The starting design is a nanobody that sits on its target, coenzyme PQQ synthesis protein D from Rhodospirillales, mainly through its CDR3 loop. Every binding effect described here is predicted by computation, as is every structure, and none has been measured.

Target sequence: MTTPEPLTPGSLVGWHPEQVTAAVDGEVIVMGLIRGQYVGLDDIGSVLWTLLEQPRTVRQLCDDLGRRYQGDPATMSADVVAFLEDLRALDLIEVLDAAPLSDP

Starting nanobody, numbered sequentially rather than by an antibody scheme: QVQLQESGGGLVQAGDSLRLSCAASGRTDSIDAMGWFRQAPGKEREFVAGIRWSDGSTHYADFVKGRFTISRDNVKNTVYLQMNSLKPEDTAVYYCAALAKYDKEGGKLSINYWGQGTQVTVSS

The two are predicted to dock like this:
């Protein structure tokens, strides 16, 4: 029974090393090598996936999306966190070691 | 996350029927739709049938022509594909798919989950 810490705006995330990515018909297909499960990402999900090729904080991801897309920043942040948590649960992304940007 | 488990494939003769099942488990509250795709050797994966979670509406590829019916179990997160009047051309790996949506405004933030596939072989 292990429950990882929830993602926070300061969490540094990046691609899990044991996944493969391909583009098929304008969709990004990702398969985690640990679980063998395929997922497809498009639109905003594919942009986020592409940004994660380099480690980013959750805040950096949300800021980048805010510059690209119209929407309520608070709602977008919650949606992005839920999306990233599901990718983490699939072992498609990992939380990397980084110094916190702010105190709790 | 969503986990999908297909079952029900097999080897049958032309004219026979099969029923495929796909059970979704895990974080299923974000599922907006579920459906079936298939891929024959040397061909691209193609849509077969889908069902929208919000209103239960169904959609079918033209090649189905009334031979297949998609349905769902309202209590369990399970969809079924009833396949009647099977033809050798229906031979393929059939994949269950689930669409999870995260953004409330446009459905532009989503994950498409895929099952492992179940083989359907129709001999002439």
């Amino acid at each position: 029974m292990t429950t990882p810490e929830p993602l926070t705006p300061g969490s540094l995330v990046g691609w899990h090393p044991e996944q493969v990515t391909a583009a098929v018909d304008g969709e990004v297909i990702v398969m985690g090598l640990i679980r063998g499960q395929y997922v497809g990402l498009d639109d905003i999900g594919s942009v986020l996936w592409t940004l994660l090729e380099q480690p980013r904080t959750v805040r950096q991801l949300c800021d980048d999306l805010g510059r690209r897309y119209q929407g309520d920043p608070a709602t977008m942040s919650a949606d992005v966190v839920a999306f990233l948590e599901d990718l983490r649960a699939l072992d498609l992304i990992e939380v990397l070691d980084a110094a916190p940007l702010s105190d709790p | 996350q969503v986990q999908l488990q297909e079952s029900g494939g097999g080897l049958v003769q032309a004219g026979d029927s099969l029923r495929l099942s796909c059970a979704a488990s895990g974080r299923t509250d974000s599922i907006d739709a579920m459906g079936w795709f298939r891929q024959a050797p040397g061909k691209e994966r193609e849509f077969v049938a889908g069902i929208r979670w919000s209103d239960g509406s169904t959609h079918y590829a033209d090649f189905v022509k009334g031979r297949f019916t998609i349905s769902r179990d309202n209590v369990k997160n399970t969809v079924y594909l009833q396949m009647n009047s099977l033809k050798p051309e229906d031979t393929a790996v059939y994949y269950c798919a689930a669409l999870a949506k995260y953004d409330k405004e446009g459905g532009k933030l989503s994950i498409n989950y895929w099952g492992q596939g179940t083989q359907v072989t129709v001999s002439s």

The binder's Asn112 and Trp114 pair their backbones with a target strand at Gly40 and Tyr38. Its Tyr102, Leu109, Ile111 and Tyr113 cover a largely hydrophobic target surface that includes Val39, Ile44, Phe83 and Leu90, while Arg27 in CDR1 forms a salt bridge with the target's Asp86. Each mutant is built on the best design so far, the incumbent, and compared with it.

The first mutant has tyrosine in place of Glu105, aspartate in place of Gly106, tryptophan in place of Leu109 and arginine in place of Asn112. It outperforms the starting design in silico and becomes the incumbent. Positions 105 and 106 had no steady contacts. Now Tyr105 lies against the target's Ile44, Gly71 and Met76 and hydrogen-bonds to Asp79 and nearby backbone, while Asp106 meets the target loop at Tyr69 and Gln70. Trp109 keeps leucine's contacts with the target's Ile44, Asp79, Val80 and Phe83 and reaches further, to Leu48 and Leu65. Arg112 turns a hydrogen bond with the target's Glu27 into a salt bridge. Any of these could contribute.

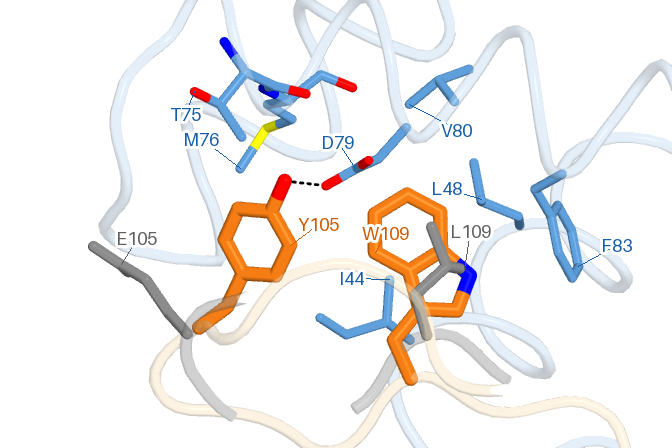
Trp109 and Tyr105 near the target's Ile44, Met76, Asp79 and Phe83, with old side chains gray, new ones orange and target residues blue. Throughout, dashed lines are the polar contacts of just the one model drawn; only those that persist from model to model count as bonds in the text.

Alanine in place of Tyr102, together with serine in place of Arg112, is predicted to be strongly deleterious. No reliable binding pose emerges. Alanine cannot reproduce tyrosine's packing on the target's Ala82 and Phe83 or its hydrogen bond to Asp86, and serine has no charge to offer Glu27. Either loss could be responsible.

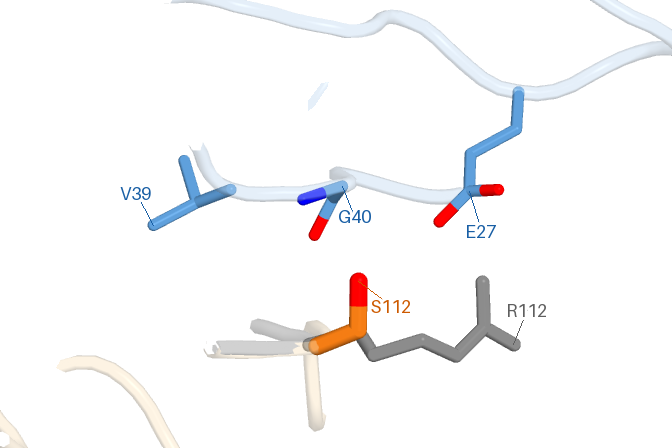
Serine in place of Arg112, overlaid on the incumbent's pose near the target's Glu27, Val39 and Gly40.

With isoleucine in place of Ser110, the mutant underperforms badly in silico. Serine hydrogen-bonds to the target's Asp42 through both backbone and side chain. The mutant's pose is uncertain, but a branched hydrocarbon has no hydroxyl to donate and probably sits poorly beside a carboxylate.

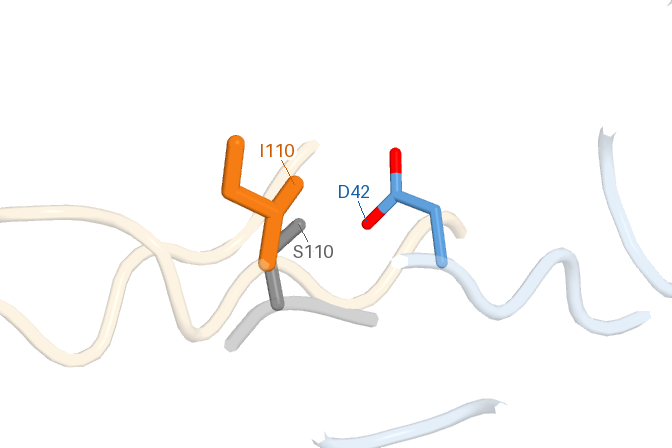
Isoleucine in place of Ser110, beside the target's Asp42.

Serine in place of Asp29 in CDR1 and proline in place of Lys101 in CDR3 are together predicted to be beneficial, and both pass into the new incumbent. Neither position steadily touches the target before or after, so contacts do not explain the gain. Proline may stiffen the loop, though that is conjecture.

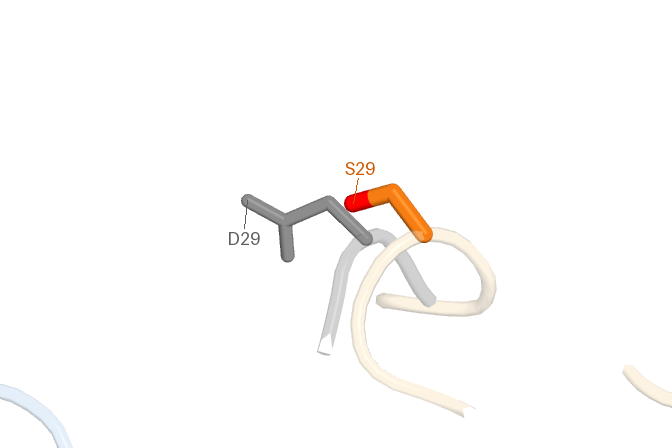
Serine in place of Asp29, with no target residue close enough to draw.

Lysine in place of Tyr113 underperforms by a wide margin in silico. The tyrosine ring rests on the target's Val39 and Leu90, and a flexible, charged side chain is probably a poor cover for those hydrophobic residues. The mutant cannot be placed on the target with confidence.

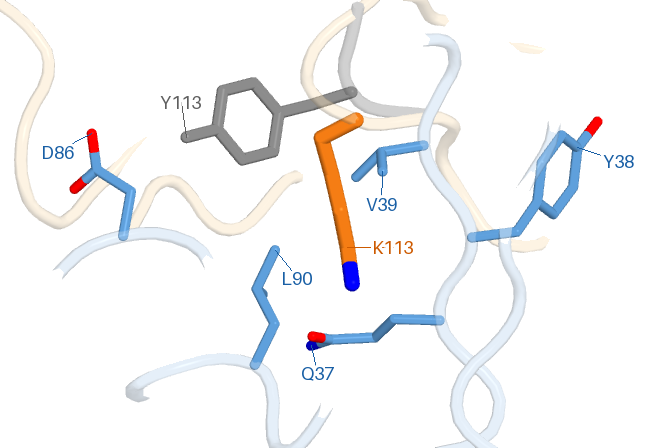
Lysine in place of Tyr113, overlaid on the incumbent's pose near the target's Val39, Asp86 and Leu90.

Pairing methionine in place of Ser110 with tyrosine in place of Arg112 is predicted to be highly deleterious, and leaves no dependable pose. The pair removes the hydroxyl that binds the target's Asp42 and the charge that pairs with its Glu27. Both acids plausibly lose a good partner, though the effects cannot be separated.

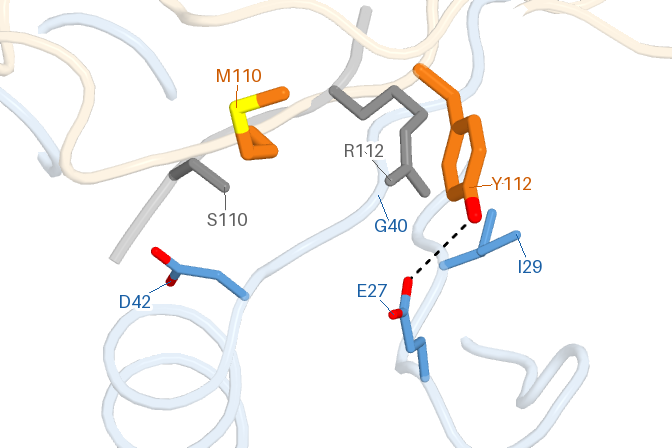
Tyr112 and Met110 near the target's Glu27, Gly40 and Asp42.

A mutant with glycine in place of Asp103 outperforms the incumbent in silico and succeeds it. The aspartate sat close to the target's Asp79, one negative charge against another, whereas glycine only grazes that residue. Relief of this repulsion is the likely benefit. The binder's Tyr105 also now packs against Asp79, and its Lys108 gains contacts with the target's Asp42 and Asp43.

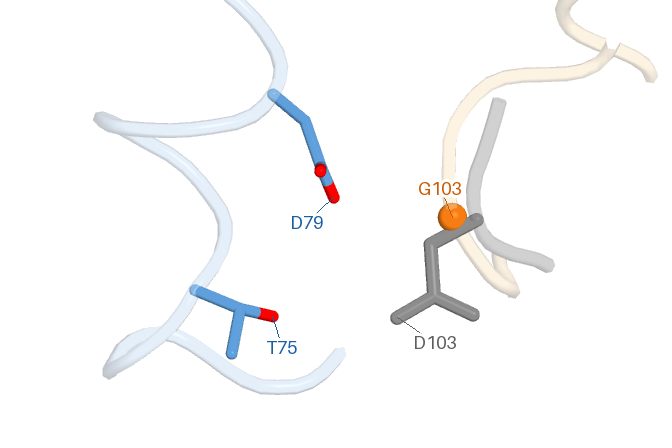
Glycine in place of Asp103, near the target's Thr75 and Asp79.

Glutamate in place of Lys104 is predicted to be neutral, so lysine stays. It only brushes the target's Gln70, and glutamate makes no lasting contact, which may be why reversing the charge matters so little.

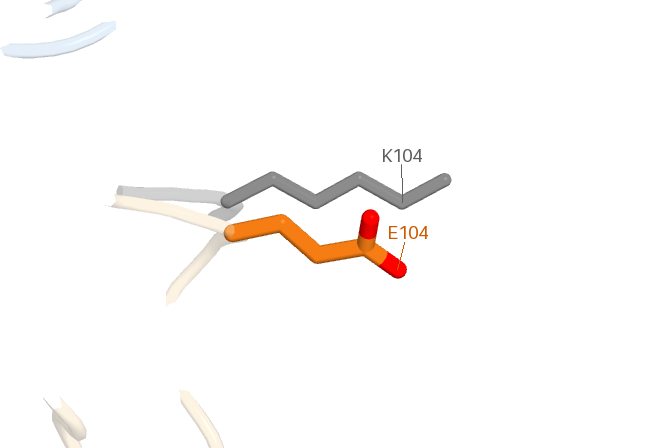
Glutamate in place of Lys104, with no target residue within drawing range.

Returning to asparagine in place of Arg112 underperforms in silico. The backbone pairing and packing with the target's Gly40 survive, but the salt bridge to Glu27 disappears. This isolates one change from the first mutant and suggests that arginine's reach and positive charge help.

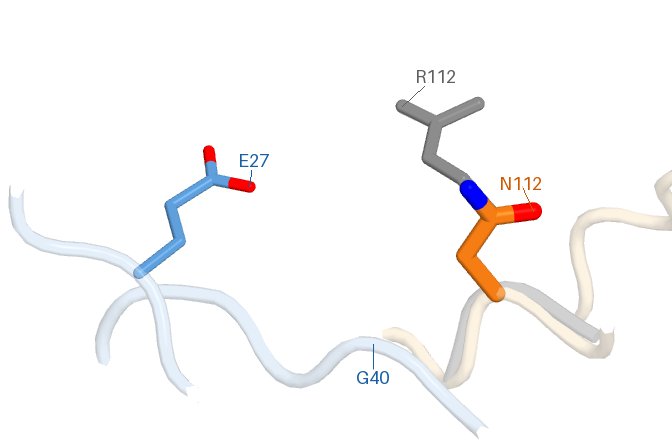
Asparagine in place of Arg112, near the target's Glu27 and Gly40.

For leucine in place of Asp106, the prediction is strongly deleterious. Aspartate lies against the target's Tyr69 and Gln70 and hydrogen-bonds to the Gln70 backbone. Leucine instead meets the target's Ile44 and Met76, and the neighboring Tyr105 loses its hydrogen bond to Asp79. The new hydrophobic contacts seem to come at the cost of polar ones that hold the loop in position.

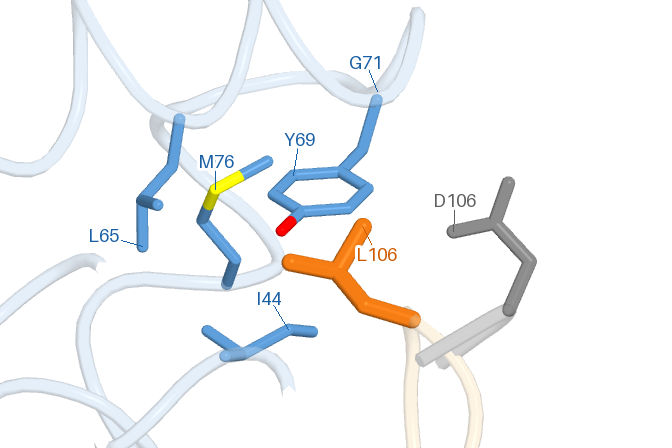
Leucine in place of Asp106, with the earlier binder overlaid on the new pose near the target's Ile44, Tyr69 and Met76.

Lysine in place of Ser110 is predicted to be deleterious, though less so than isoleucine. A positive charge might seem ideal beside the target's Asp42, yet no salt bridge forms and only the backbone hydrogen bond remains. The binder's Asp106 also loses contacts with the target's Tyr69 and Gln70. Serine's short reach and hydroxyl appear to fit better than any larger replacement tried.

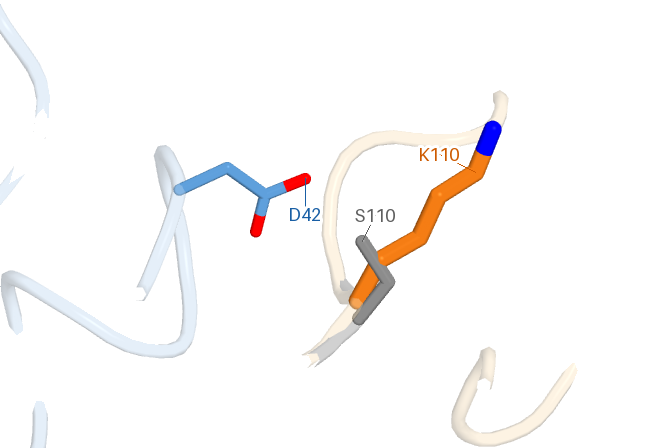
Lysine in place of Ser110, beside the target's Asp42.

Arginine in place of Trp109 underperforms severely in silico, with no trustworthy pose. Tryptophan nestles among the target's Ile44, Leu48, Leu65, Val80 and Phe83. Although the target's Asp79 is nearby, burying a charge in such hydrophobic surroundings is probably too costly.

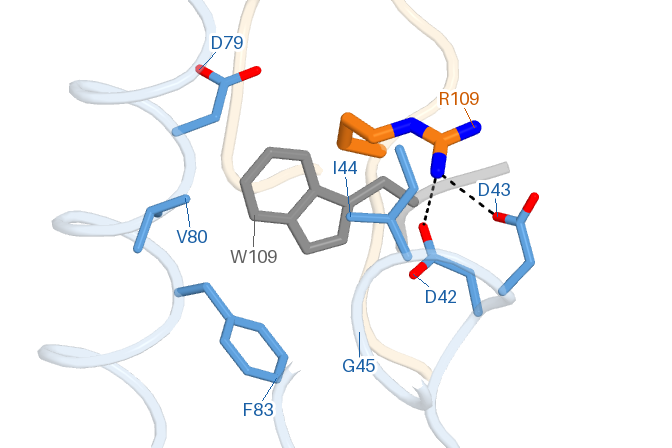
Arginine in place of Trp109, near the target's Ile44, Asp79, Val80 and Phe83.

Leucine in place of Asp106, this time with leucine in place of Ile111, is predicted to be very deleterious. Leu106 again trades the target's Tyr69 and Gln70 for Ile44 and Met76. Position 111 keeps the target's Val39 but exchanges Phe83 for Leu87. Since Leu106 causes a large drop alone, the effect of Leu111 remains unclear.

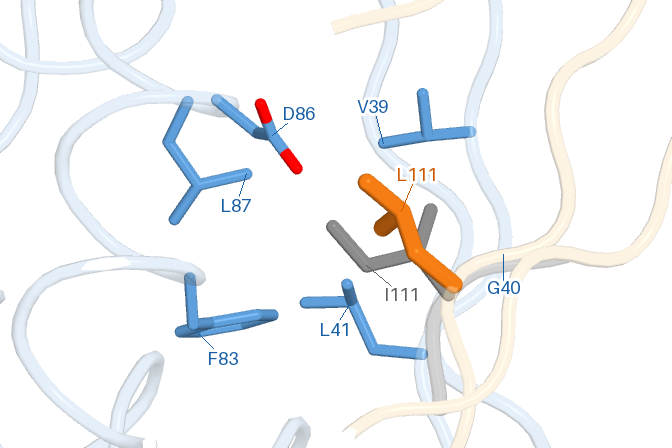
Leucine in place of Ile111, near the target's Val39, Phe83 and Leu87.

The mutant carrying valine in place of Gly103 and tyrosine in place of Trp109 underperforms heavily in silico. Its pose is unresolved. Valine may crowd or restrict the loop near the target's Asp79, while tyrosine brings a smaller ring and a hydroxyl to tryptophan's hydrophobic pocket. Neither change is tested alone.

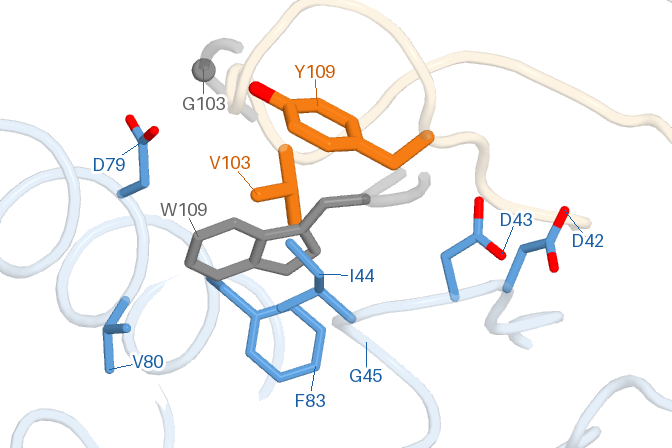
Tyr109 and Val103, with target residues including Ile44, Asp79 and Phe83.

Serine in place of Tyr113 is predicted to be sharply deleterious and yields no convincing pose. With both lysine and serine faring so poorly here, the common cause is probably loss of the ring that covers the target's Val39 and Leu90.

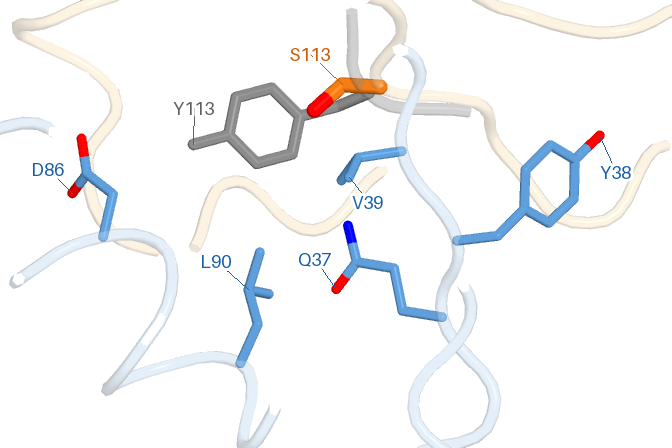
Serine in place of Tyr113, overlaid on the incumbent's pose near the target's Val39 and Leu90.

Glutamate in place of Tyr102, asparagine in place of Tyr105, serine in place of Asp106 and arginine in place of Lys108 together underperform greatly in silico. The mutant has no credible pose. It gives up the rings that lie on the target's Phe83 and Met76, may set a negative charge beside Asp86, and alters the residues that meet Gln70 and Asp43. No single change can be blamed.

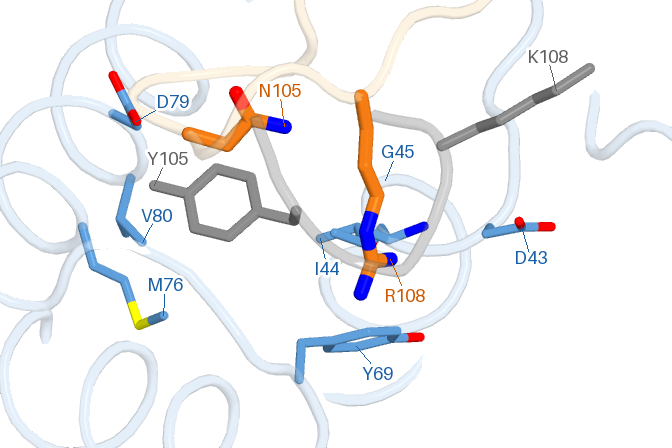
Arg108 and Asn105, overlaid on the incumbent's pose near the target's Asp43, Ile44, Met76 and Asp79.

The best design overall is the incumbent that gained Gly103. It differs from the start by Ser29, Pro101, Gly103, Tyr105, Asp106, Trp109 and Arg112, and far outperforms it in silico, although confidence in the predicted interface is only moderate.

Final sequence: QVQLQESGGGLVQAGDSLRLSCAASGRTSSIDAMGWFRQAPGKEREFVAGIRWSDGSTHYADFVKGRFTISRDNVKNTVYLQMNSLKPEDTAVYYCAALAPYGKYDGKWSIRYWGQGTQVTVSS

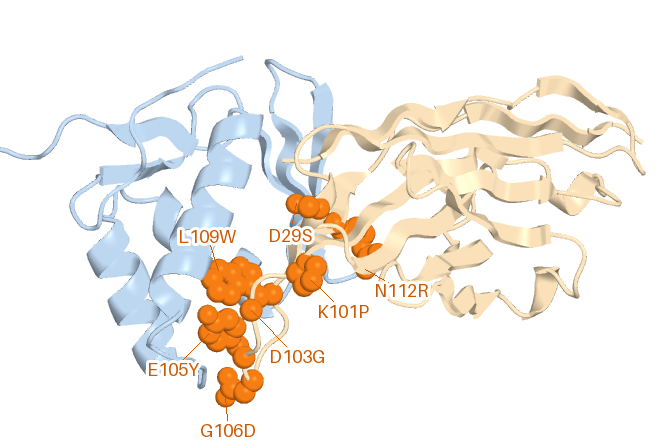
The whole final complex, with the target pale blue, the binder pale orange and side chains that differ from the start as orange spheres.

Against this target, the predictions favor a CDR3 that covers hydrophobic surface and matches the polar residues around it. They favor tryptophan at binder position 109, in the pocket by the target's Ile44 and Phe83, and tyrosine at 113, over Val39 and Leu90. The binder's Tyr102, Tyr105 and Ile111 extend that packing, and Lys108 supplies backbone hydrogen bonds, though none is tested alone.

At the edges, the predictions prefer small, polar serine at 110 for the target's Asp42, arginine at 112 for Glu27, aspartate at 106 for the Gln70 backbone, and glycine over aspartate at 103 beside Asp79. They disfavor a positive charge in the pocket, loss of the ring at 113, bulky side chains at 110 and trading the polar contact at 106 for a hydrophobic one.